Binding-surface edits in a nanobody designed against HALO4296

The surface that the nanobody covers on HALO4296, a UPF0225 protein from Gammaproteobacteria, combines a largely hydrophobic patch of strand and helix side chains with an adjoining loop whose backbone is open to hydrogen bonding. All structures and effects on binding described here are computed, not measured.

The target sequence, which may be a single domain of the protein, is: MTPTTDLSCPCGSHLTLEQCCGRYHQGELAPTPEALMRSRYAAFVLGLTDYLLATWHPSTRPGELTPDPEAEWKSLSIVAAEPPREDTGYVHFKACFYERGREQGGAKKRWHVLEEVSRFVKEQQRWWYIDGTPTLSRLKPGRNDPCLCGSGRKLKRCCGG

The starting nanobody is: QVQLQESGGGLVQAGGSLRLSCAASGTGFIPAVMGWYRQAPGKERELVASILFNIMTSYADSVKGRFTISRDNAKNTVYLQMNSLKPEDTAVYYCAVGDTTNPGREEGYQYWGQGTQVTVSS

Predicted starting complex, target first:
Amino acid sequence: MTPTTDLSCPCGSHLTLEQCCGRYHQGELAPTPEALMRSRYAAFVLGLTDYLLATWHPSTRPGELTPDPEAEWKSLSIVAAEPPREDTGYVHFKACFYERGREQGGAKKRWHVLEEVSRFVKEQQRWWYIDGTPTLSRLKPGRNDPCLCGSGRKLKRCCGG
Amino acid sequence: QVQLQESGGGLVQAGGSLRLSCAASGTGFIPAVMGWYRQAPGKERELVASILFNIMTSYADSVKGRFTISRDNAKNTVYLQMNSLKPEDTAVYYCAVGDTTNPGREEGYQYWGQGTQVTVSS
């Protein structure tokens, strides 16, 4: 029996995982580039490497991939997701994460934003991830700033505590 | 213009270790992907390992568990720690960098190093 979770989907849709990206992880085809992009982000958060490979277009798919276990992904924001033109779509997103592995006592987390314009193509009635043009930036949030996870709590009382 | 400088190759006995380094200079940006390819005599060049920033790695099946890729974004330098080396690992190793998330194809890498020889004796 698969456990039922009421936890919100990591992609930030405010639906449960089961009602959102979990459907695509279980085999339903994502209907749009944005839905596919969100489901792939959730797969990164959840460590679903087979899903990431299975949705990557064969012409650009790596033979293997391993998400860095020290990256703790905390939020996703969709900057733009224009309607696809015929069989090509683009999604512009930002995702925040921090490096966890060296935090002992007073060590500060290193926060990053990954920003990418991702390219998708539709072939045989399904969307595929092709590639993207990413950038990586450092963030230095203050302890009393709103948490980068989007909870609305101060950083020191949320992901920074 | 971006230039790549490999170092760390050489001759080593089977079971030994080497650490390759590749520094990218002449760039005003952090390369999105950095990787290592290798080419043995008479063989096609093949991906060994790649790394997207500090968030995702990919390895060829033949090296998984023995090789570790890492990078230092402040120095735009990528490393390949090669442990438990086998004679089959003998090849010229090339550093490559690109600006897309396309580690699975050579076309995703715009700049290539001159290569460094790794020779593993039995």
């Amino acid at each position: 029996m698969t456990p039922t979770t009421d936890l919100s989907c990591p992609c930030g849709s405010h639906l449960t995982l089961e009602q959102c990206c979990g459907r695509y992880h279980q085999g339903e085809l994502a209907p749009t580039p944005e839905a596919l992009m969100r489901s792939r982000y959730a797969a990164f958060v959840l460590g679903l490497t087979d899903y990431l490979l299975a949705t990557w277009h064969p012409s650009t798919r790596p033979g293997e991939l391993t998400p860095d276990p020290e990256a703790e992904w905390k939020s996703l924001s969709i900057v733009a997701a224009e309607p696809p033109r015929e069989d090509t779509g683009y999604v512009h997103f930002k995702a925040c994460f921090y490096e966890r592995g060296r935090e002992q006592g007073g060590a500060k987390k290193r926060w990053h934003v990954l920003e990418e314009v991702s390219r998708f193509v539709k072939e045989q009635q399904r969307w595929w991830y092709i590639d993207g043009t990413p950038t990586l930036s450092r963030l230095k949030p203050g302890r009393n700033d709103p948490c980068l996870c989007g909870s609305g709590r101060k950083l020191k009382r949320c992901c920074g505590g | 213009q971006v230039q790549l400088q490999e170092s760390g190759g050489g001759l080593v006995q089977a079971g030994g270790s080497l650490r390759l380094s590749c520094a990218a200079s002449g760039t005003g940006f952090i390369p999105a992907v950095m990787g290592w390819y290798r080419q043995a005599p008479g063989k096609e060049r093949e991906l060994v390992a790649s790394i997207l920033f500090n968030i995702m790695t990919s390895y060829a099946d033949s090296v998984k568990g023995r090789f570790t890729i890492s990078r230092d974004n402040a120095k735009n330098t990528v490393y390949l720690q090669m442990n438990s080396l086998k004679p089959e690992d003998t090849a010229v190793y090339y550093c490559a960098v690109g600006d897309t998330t396309n580690p699975g194809r050579e076309e995703g890498y715009q700049y290539w190093g001159q290569g460094t020889q790794v020779t593993v004796s039995s």

Residues are numbered sequentially along each chain, without an antibody numbering scheme. At the start, binder CDR2 runs alongside target loop residues E64 to D68 and sets F53, I55 and M56 against hydrophobic side chains. CDR1 touches target P134, while CDR3 lies near target W56, S59 to P62, Y129 and G132. Each trial modifies the best design so far, called the reference, and is compared with it.

Trial 1 makes the edits A32P/S58N/N102I/Y109F. In the starting binder, A32 (CDR1) rests on target P134 and S58 (CDR2) hydrogen-bonds to the backbone of target E64. In CDR3, N102 touches target T60 and Y109 has no stable contact. The combination is predicted to be helpful and becomes the reference. P32 still meets P134, N58 keeps the hydrogen bond while also leaning on E64, I102 reaches D131 as well as T60, and F109 stays clear of the target. A stiffer CDR1 or extra nonpolar contact from CDR3 could contribute, but the trial cannot separate the edits.

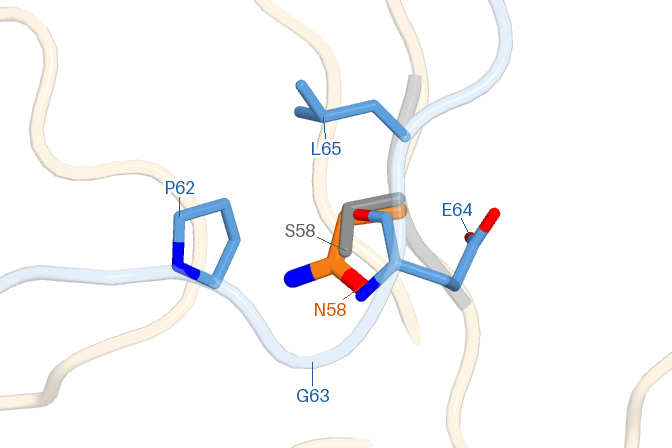
Binder edit S58N beside target P62, G63, E64 and L65, with the old side chain in gray, the new one in orange and target residues in blue. Throughout, dashed lines are the polar contacts of just the one model drawn; some don't hold up in repeat predictions, and the text doesn't count them.

Trial 2 introduces T57S in CDR2, where the threonine forms a backbone-to-backbone hydrogen bond with target T66. This edit is predicted to be helpful too, and it is carried forward. Serine makes the same bond, and binder N58 stops leaning on target E64. The contacts do not explain the gain, although losing a methyl group may let this stretch settle more easily against the target loop.

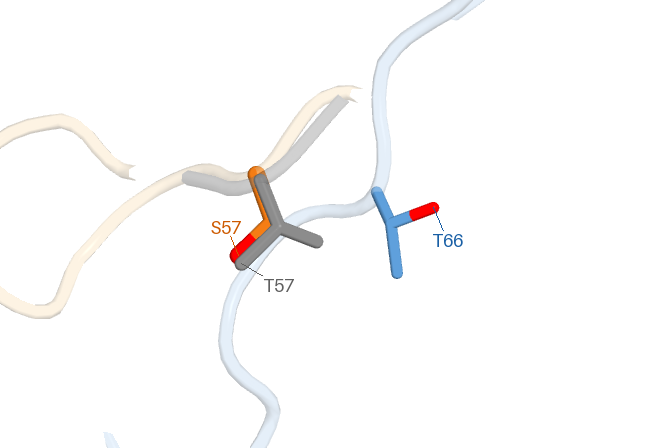
Binder edit T57S next to target T66.

Trial 3 applies S57N to the same position, whose partner remains the backbone of target T66. The edit is predicted to be very harmful, so serine stays. N57 preserves the backbone bond, and binder N58 regains its side contact with target E64. With no contact lost, the cause is unclear; the larger amide may fit the local conformation poorly.

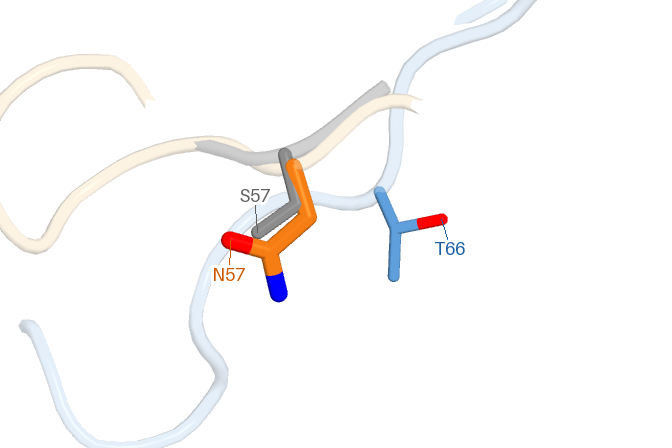
Binder edit S57N next to target T66.

In trial 4, P32L replaces the CDR1 proline that rests against target P134. The predicted effect is strongly harmful, and the edit is dropped. The binder shifts on the target, L32 meets L136 instead of P134, and binder F53 comes away from L114, P134 and T135. The longer side chain probably cannot fit here without displacing the neighboring phenylalanine.

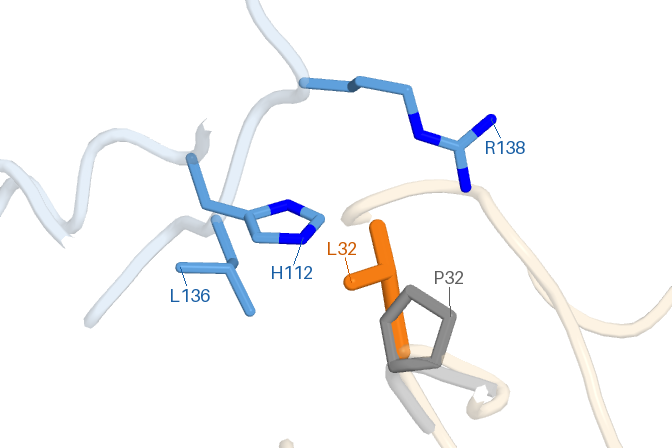
Binder edit P32L near target H112, L136 and R138, with the old binder superposed on the new pose.

Trial 5 tests S57W, putting an indole on the residue that pairs with the backbone of target T66. This is predicted to be very harmful and is not kept. W57 retains the backbone bond and adds contacts with target D68 and P69. Elsewhere, binder N54 loses its hydrogen bond to target E99, and around target E64, binder N58 gains contact, Y59 loses its side contact and the like-charged D61 draws close. The bulky ring seems to disturb the alignment of CDR2 by more than its added surface repays.

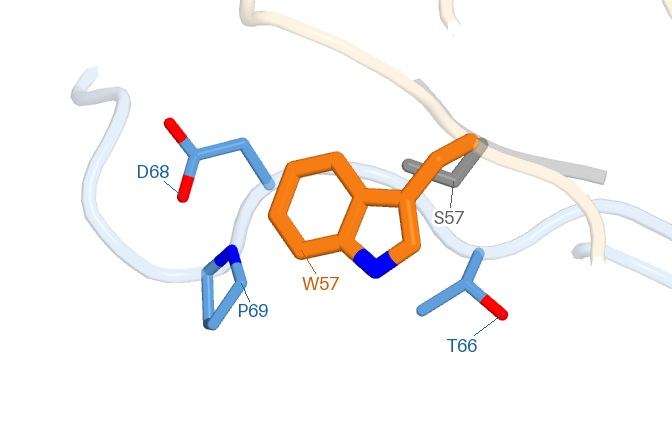
Binder edit S57W with target T66, D68 and P69.

Trial 6 makes N54L in CDR2, where the asparagine hydrogen-bonds to target E99. Leucine is predicted to be harmful, leaving the reference unchanged. L54 lies against E99 but cannot donate a side-chain hydrogen bond. Binder I55 also trades target F97 for F44, and binder K64 loses its close packing with target E64. Placing a hydrocarbon beside a carboxylate in place of a polar partner is a likely source of the penalty.

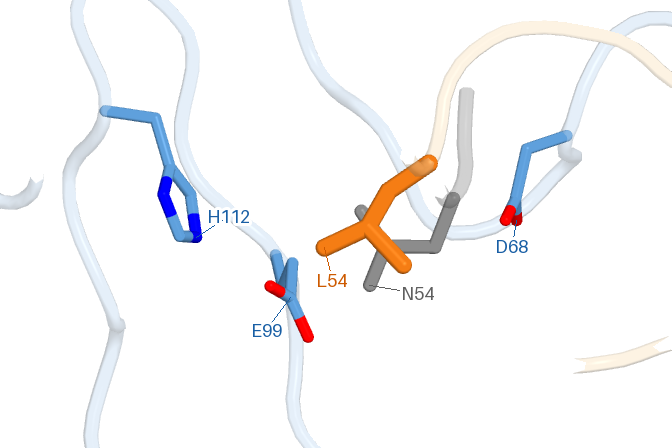
Binder edit N54L among target D68, E99 and H112.

Trial 7 moves to CDR3 with T101R. The threonine hydrogen-bonds to target Y129 and to the backbone of G132, pairs with G132 through its own backbone, and nestles against G132 and P134. The change is predicted to be harmful and is set aside. R101 only grazes D131 and G132, and binder N58 loses its hydrogen bond to target E64. Although the nearby aspartate might seem a good partner for arginine, no salt bridge forms. The site appears to suit a short residue that lets the two backbones approach.

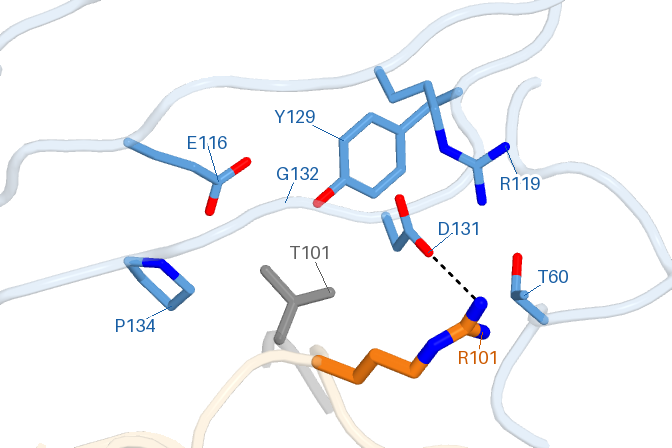
Binder edit T101R with target T60, E116, R119, Y129, D131, G132 and P134.

In trial 8, P32N puts a polar amide in place of the proline ring that touches target P134. The result is predicted to be very harmful, and proline is retained. N32 makes only a glancing contact with P134, and binder T101 loses its hydrogen bond to target Y129. Asparagine is probably a poor match for this nonpolar spot, and it also lacks the backbone restraint of proline.

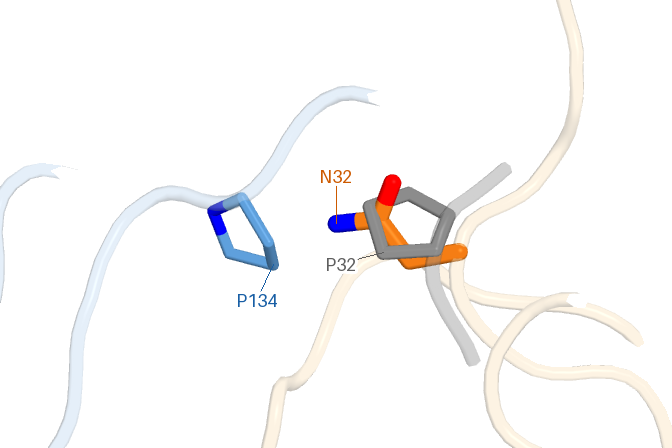
Binder edit P32N beside target P134.

Trial 9 introduces F53R in CDR2, where the phenyl ring lies across target L114, P134, T135 and L136. Arginine is predicted to be severely harmful and is discarded. The variant cannot be placed reliably on the target, so no new contacts can be assigned. A flexible, charged side chain would be expected to substitute poorly for a flat ring on this mostly hydrophobic patch.

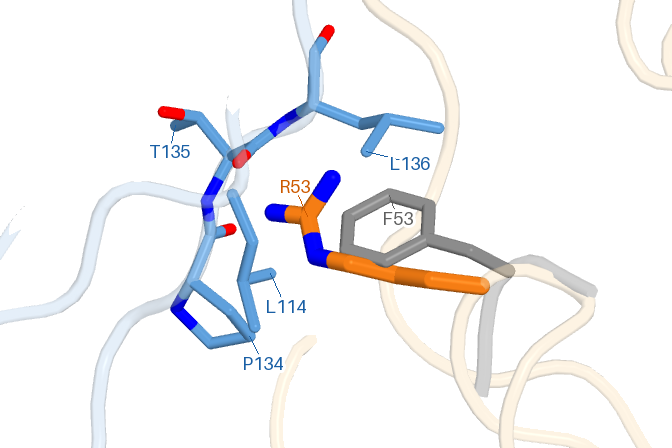
Binder edit F53R with target L114, P134, T135 and L136, the variant superposed on the earlier design's pose.

Trial 10 makes P32W, again at the CDR1 contact with target P134. The prediction is that tryptophan is very harmful, so the reference stands. W32 covers target L114, P134 and L136, while binder F53 leaves L114, P134 and T135 for F97, E99 and H112. The indole thus takes over much of the phenylalanine's site. As with leucine, extra bulk at position 32 seems to compete with F53.

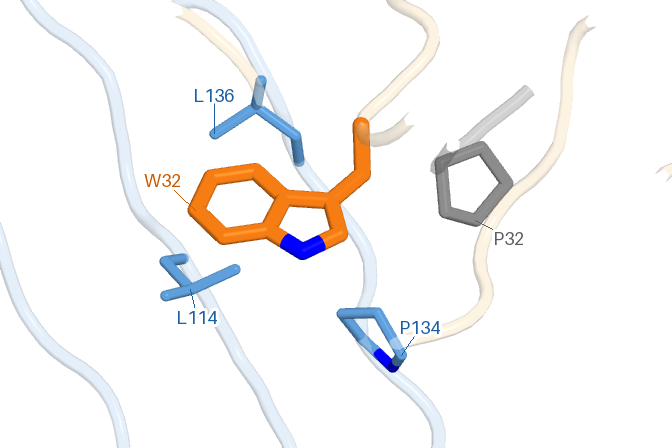
Binder edit P32W with target L114, P134 and L136.

Trial 11 tests P31I at the adjacent CDR1 proline, which has no lasting contact with the target. The edit is predicted to be helpful, and this variant becomes the reference. I31 also stays off the target, but binder I55 gains contact with target F44, and M56 with T66 and P67. Meanwhile binder Y59 stops resting on target E64, and T101 gives up its side-chain hydrogen bonds to Y129 and G132. The benefit is presumably indirect, perhaps through a change in CDR1 shape that seats CDR2 better.

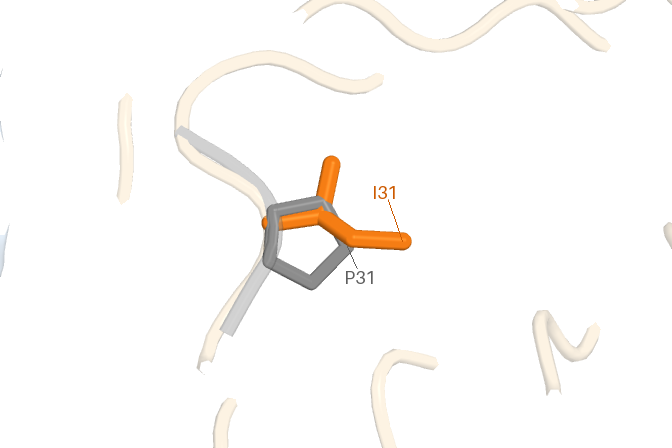
Binder edit P31I, with no target residue near enough to be drawn.

Trial 12 combines F53Q/N54S/G104L/R105K. In CDR2 of the reference, F53 covers target L114 and P134 to L136, and N54 bonds to E99. In CDR3, G104 pairs with the backbone of target T60, and R105 hydrogen-bonds to that of S59. Together the edits are predicted to be very harmful, and none is kept. No dependable bound arrangement emerges. Loss of the phenyl ring is a plausible cause given F53R, but any of the other edits could share responsibility.

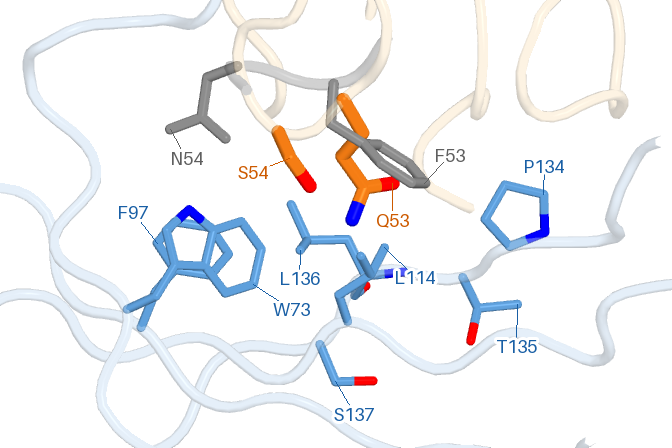
Binder edits F53Q/N54S with target W73, F97, L114, P134, T135, L136 and S137, the variant superposed on the earlier design's pose.

Trial 13 restores the starting residue with N58S, where the asparagine leans on target E64 and hydrogen-bonds to its backbone. The reversal is predicted to be harmless, with no clear gain either, and the reference keeps N58. Serine maintains the hydrogen bond without the additional side contact. That contact therefore seems to matter little, and either small polar residue serves.

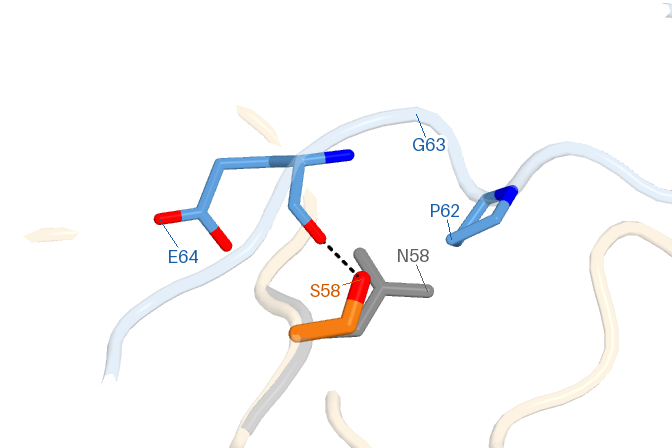
Binder edit N58S beside target P62, G63 and E64.

In trial 14, F53L exchanges the ring on target L114, P134, T135 and L136 for an aliphatic side chain. This is predicted to be strongly harmful, so phenylalanine remains. Of that patch, L53 reaches only L136. Binder M56 leaves target T66 and P67, and Y59 moves its side contact from T66 to E64. New contacts from binder N58 to target P62 and from T101 to Y129 do not compensate. Hydrophobicity alone appears insufficient, and the breadth of the ring probably matters.

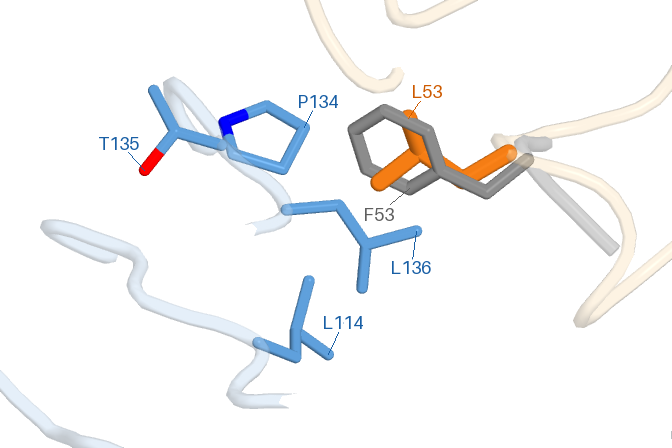
Binder edit F53L with target L114, P134, T135 and L136.

Trial 15 makes P32A/S57K/P103F/G104S. Beforehand, binder P32 touches target P134, S57 and G104 pair with the backbones of T66 and T60, respectively, and P103 in CDR3 just brushes T60 and P62. The set is predicted to be harmful and is not adopted. A32 and K57 keep their predecessors' contacts, F103 lies against target W56, P62 and L65, and S104 touches P62 and bonds to the R61 backbone instead of T60. Binder I30 reaches target T135 and T101 recovers its side-chain hydrogen bonds, but N54 loses E99, I55 loses F44 and M56 loses T66. The gains in CDR3 may come at the expense of CDR2, though no single edit can be blamed.

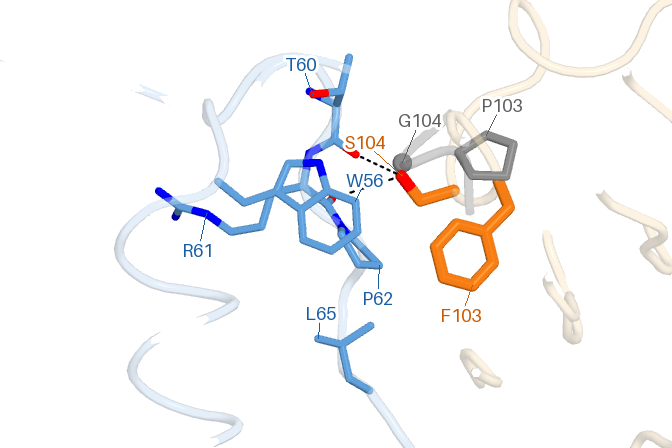
Binder edits P103F/G104S with target W56, T60, R61, P62 and L65.

The best design overall is the one from trial 11, which carries P31I/A32P/T57S/S58N/N102I/Y109F. It is predicted to bind far better than the starting nanobody, and its interface is modelled with confidence.

Its sequence is: QVQLQESGGGLVQAGGSLRLSCAASGTGFIIPVMGWYRQAPGKERELVASILFNIMSNYADSVKGRFTISRDNAKNTVYLQMNSLKPEDTAVYYCAVGDTTIPGREEGFQYWGQGTQVTVSS

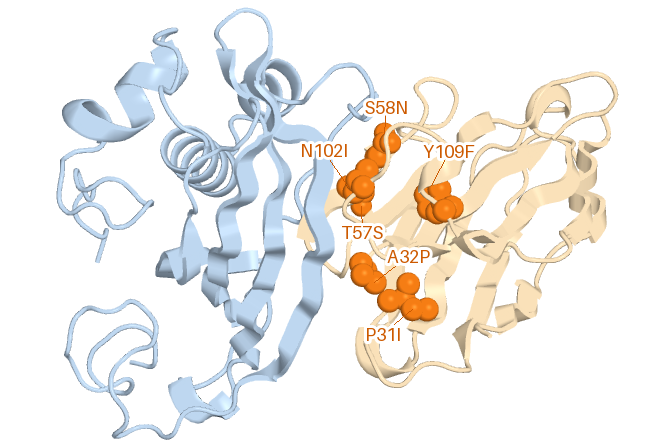
The final complex, with the target in pale blue, the binder in pale orange and side chains that differ from the start as orange spheres.

For this target, the predictions favor an interface built around CDR2. Binder position 53 calls for a broad aromatic ring, here phenylalanine, over target L114 and P134 to L136, and position 54 for a hydrogen-bond donor facing E99. Binder I55 and M56, which were not varied, supply hydrophobic contact with target F44, W73, F97, L114 and L65 to P67. Positions 55, 57 and 59 hold the target loop through backbone hydrogen bonds, with serine preferred at 57 and serine or asparagine acceptable at 58. Binder K64, also untested, forms a salt bridge with target E64.

On the flanks, the predictions favor a compact nonpolar residue such as proline at binder position 32 against target P134, isoleucine over proline at 31, and a short residue such as threonine at 101 beside target G132. They argue against bulky or polar side chains at 32, arginine or leucine at 53, leucine at 54, larger residues at 57 and arginine at 101. Added contacts are not favored when they displace F53 or loosen the fit of CDR2.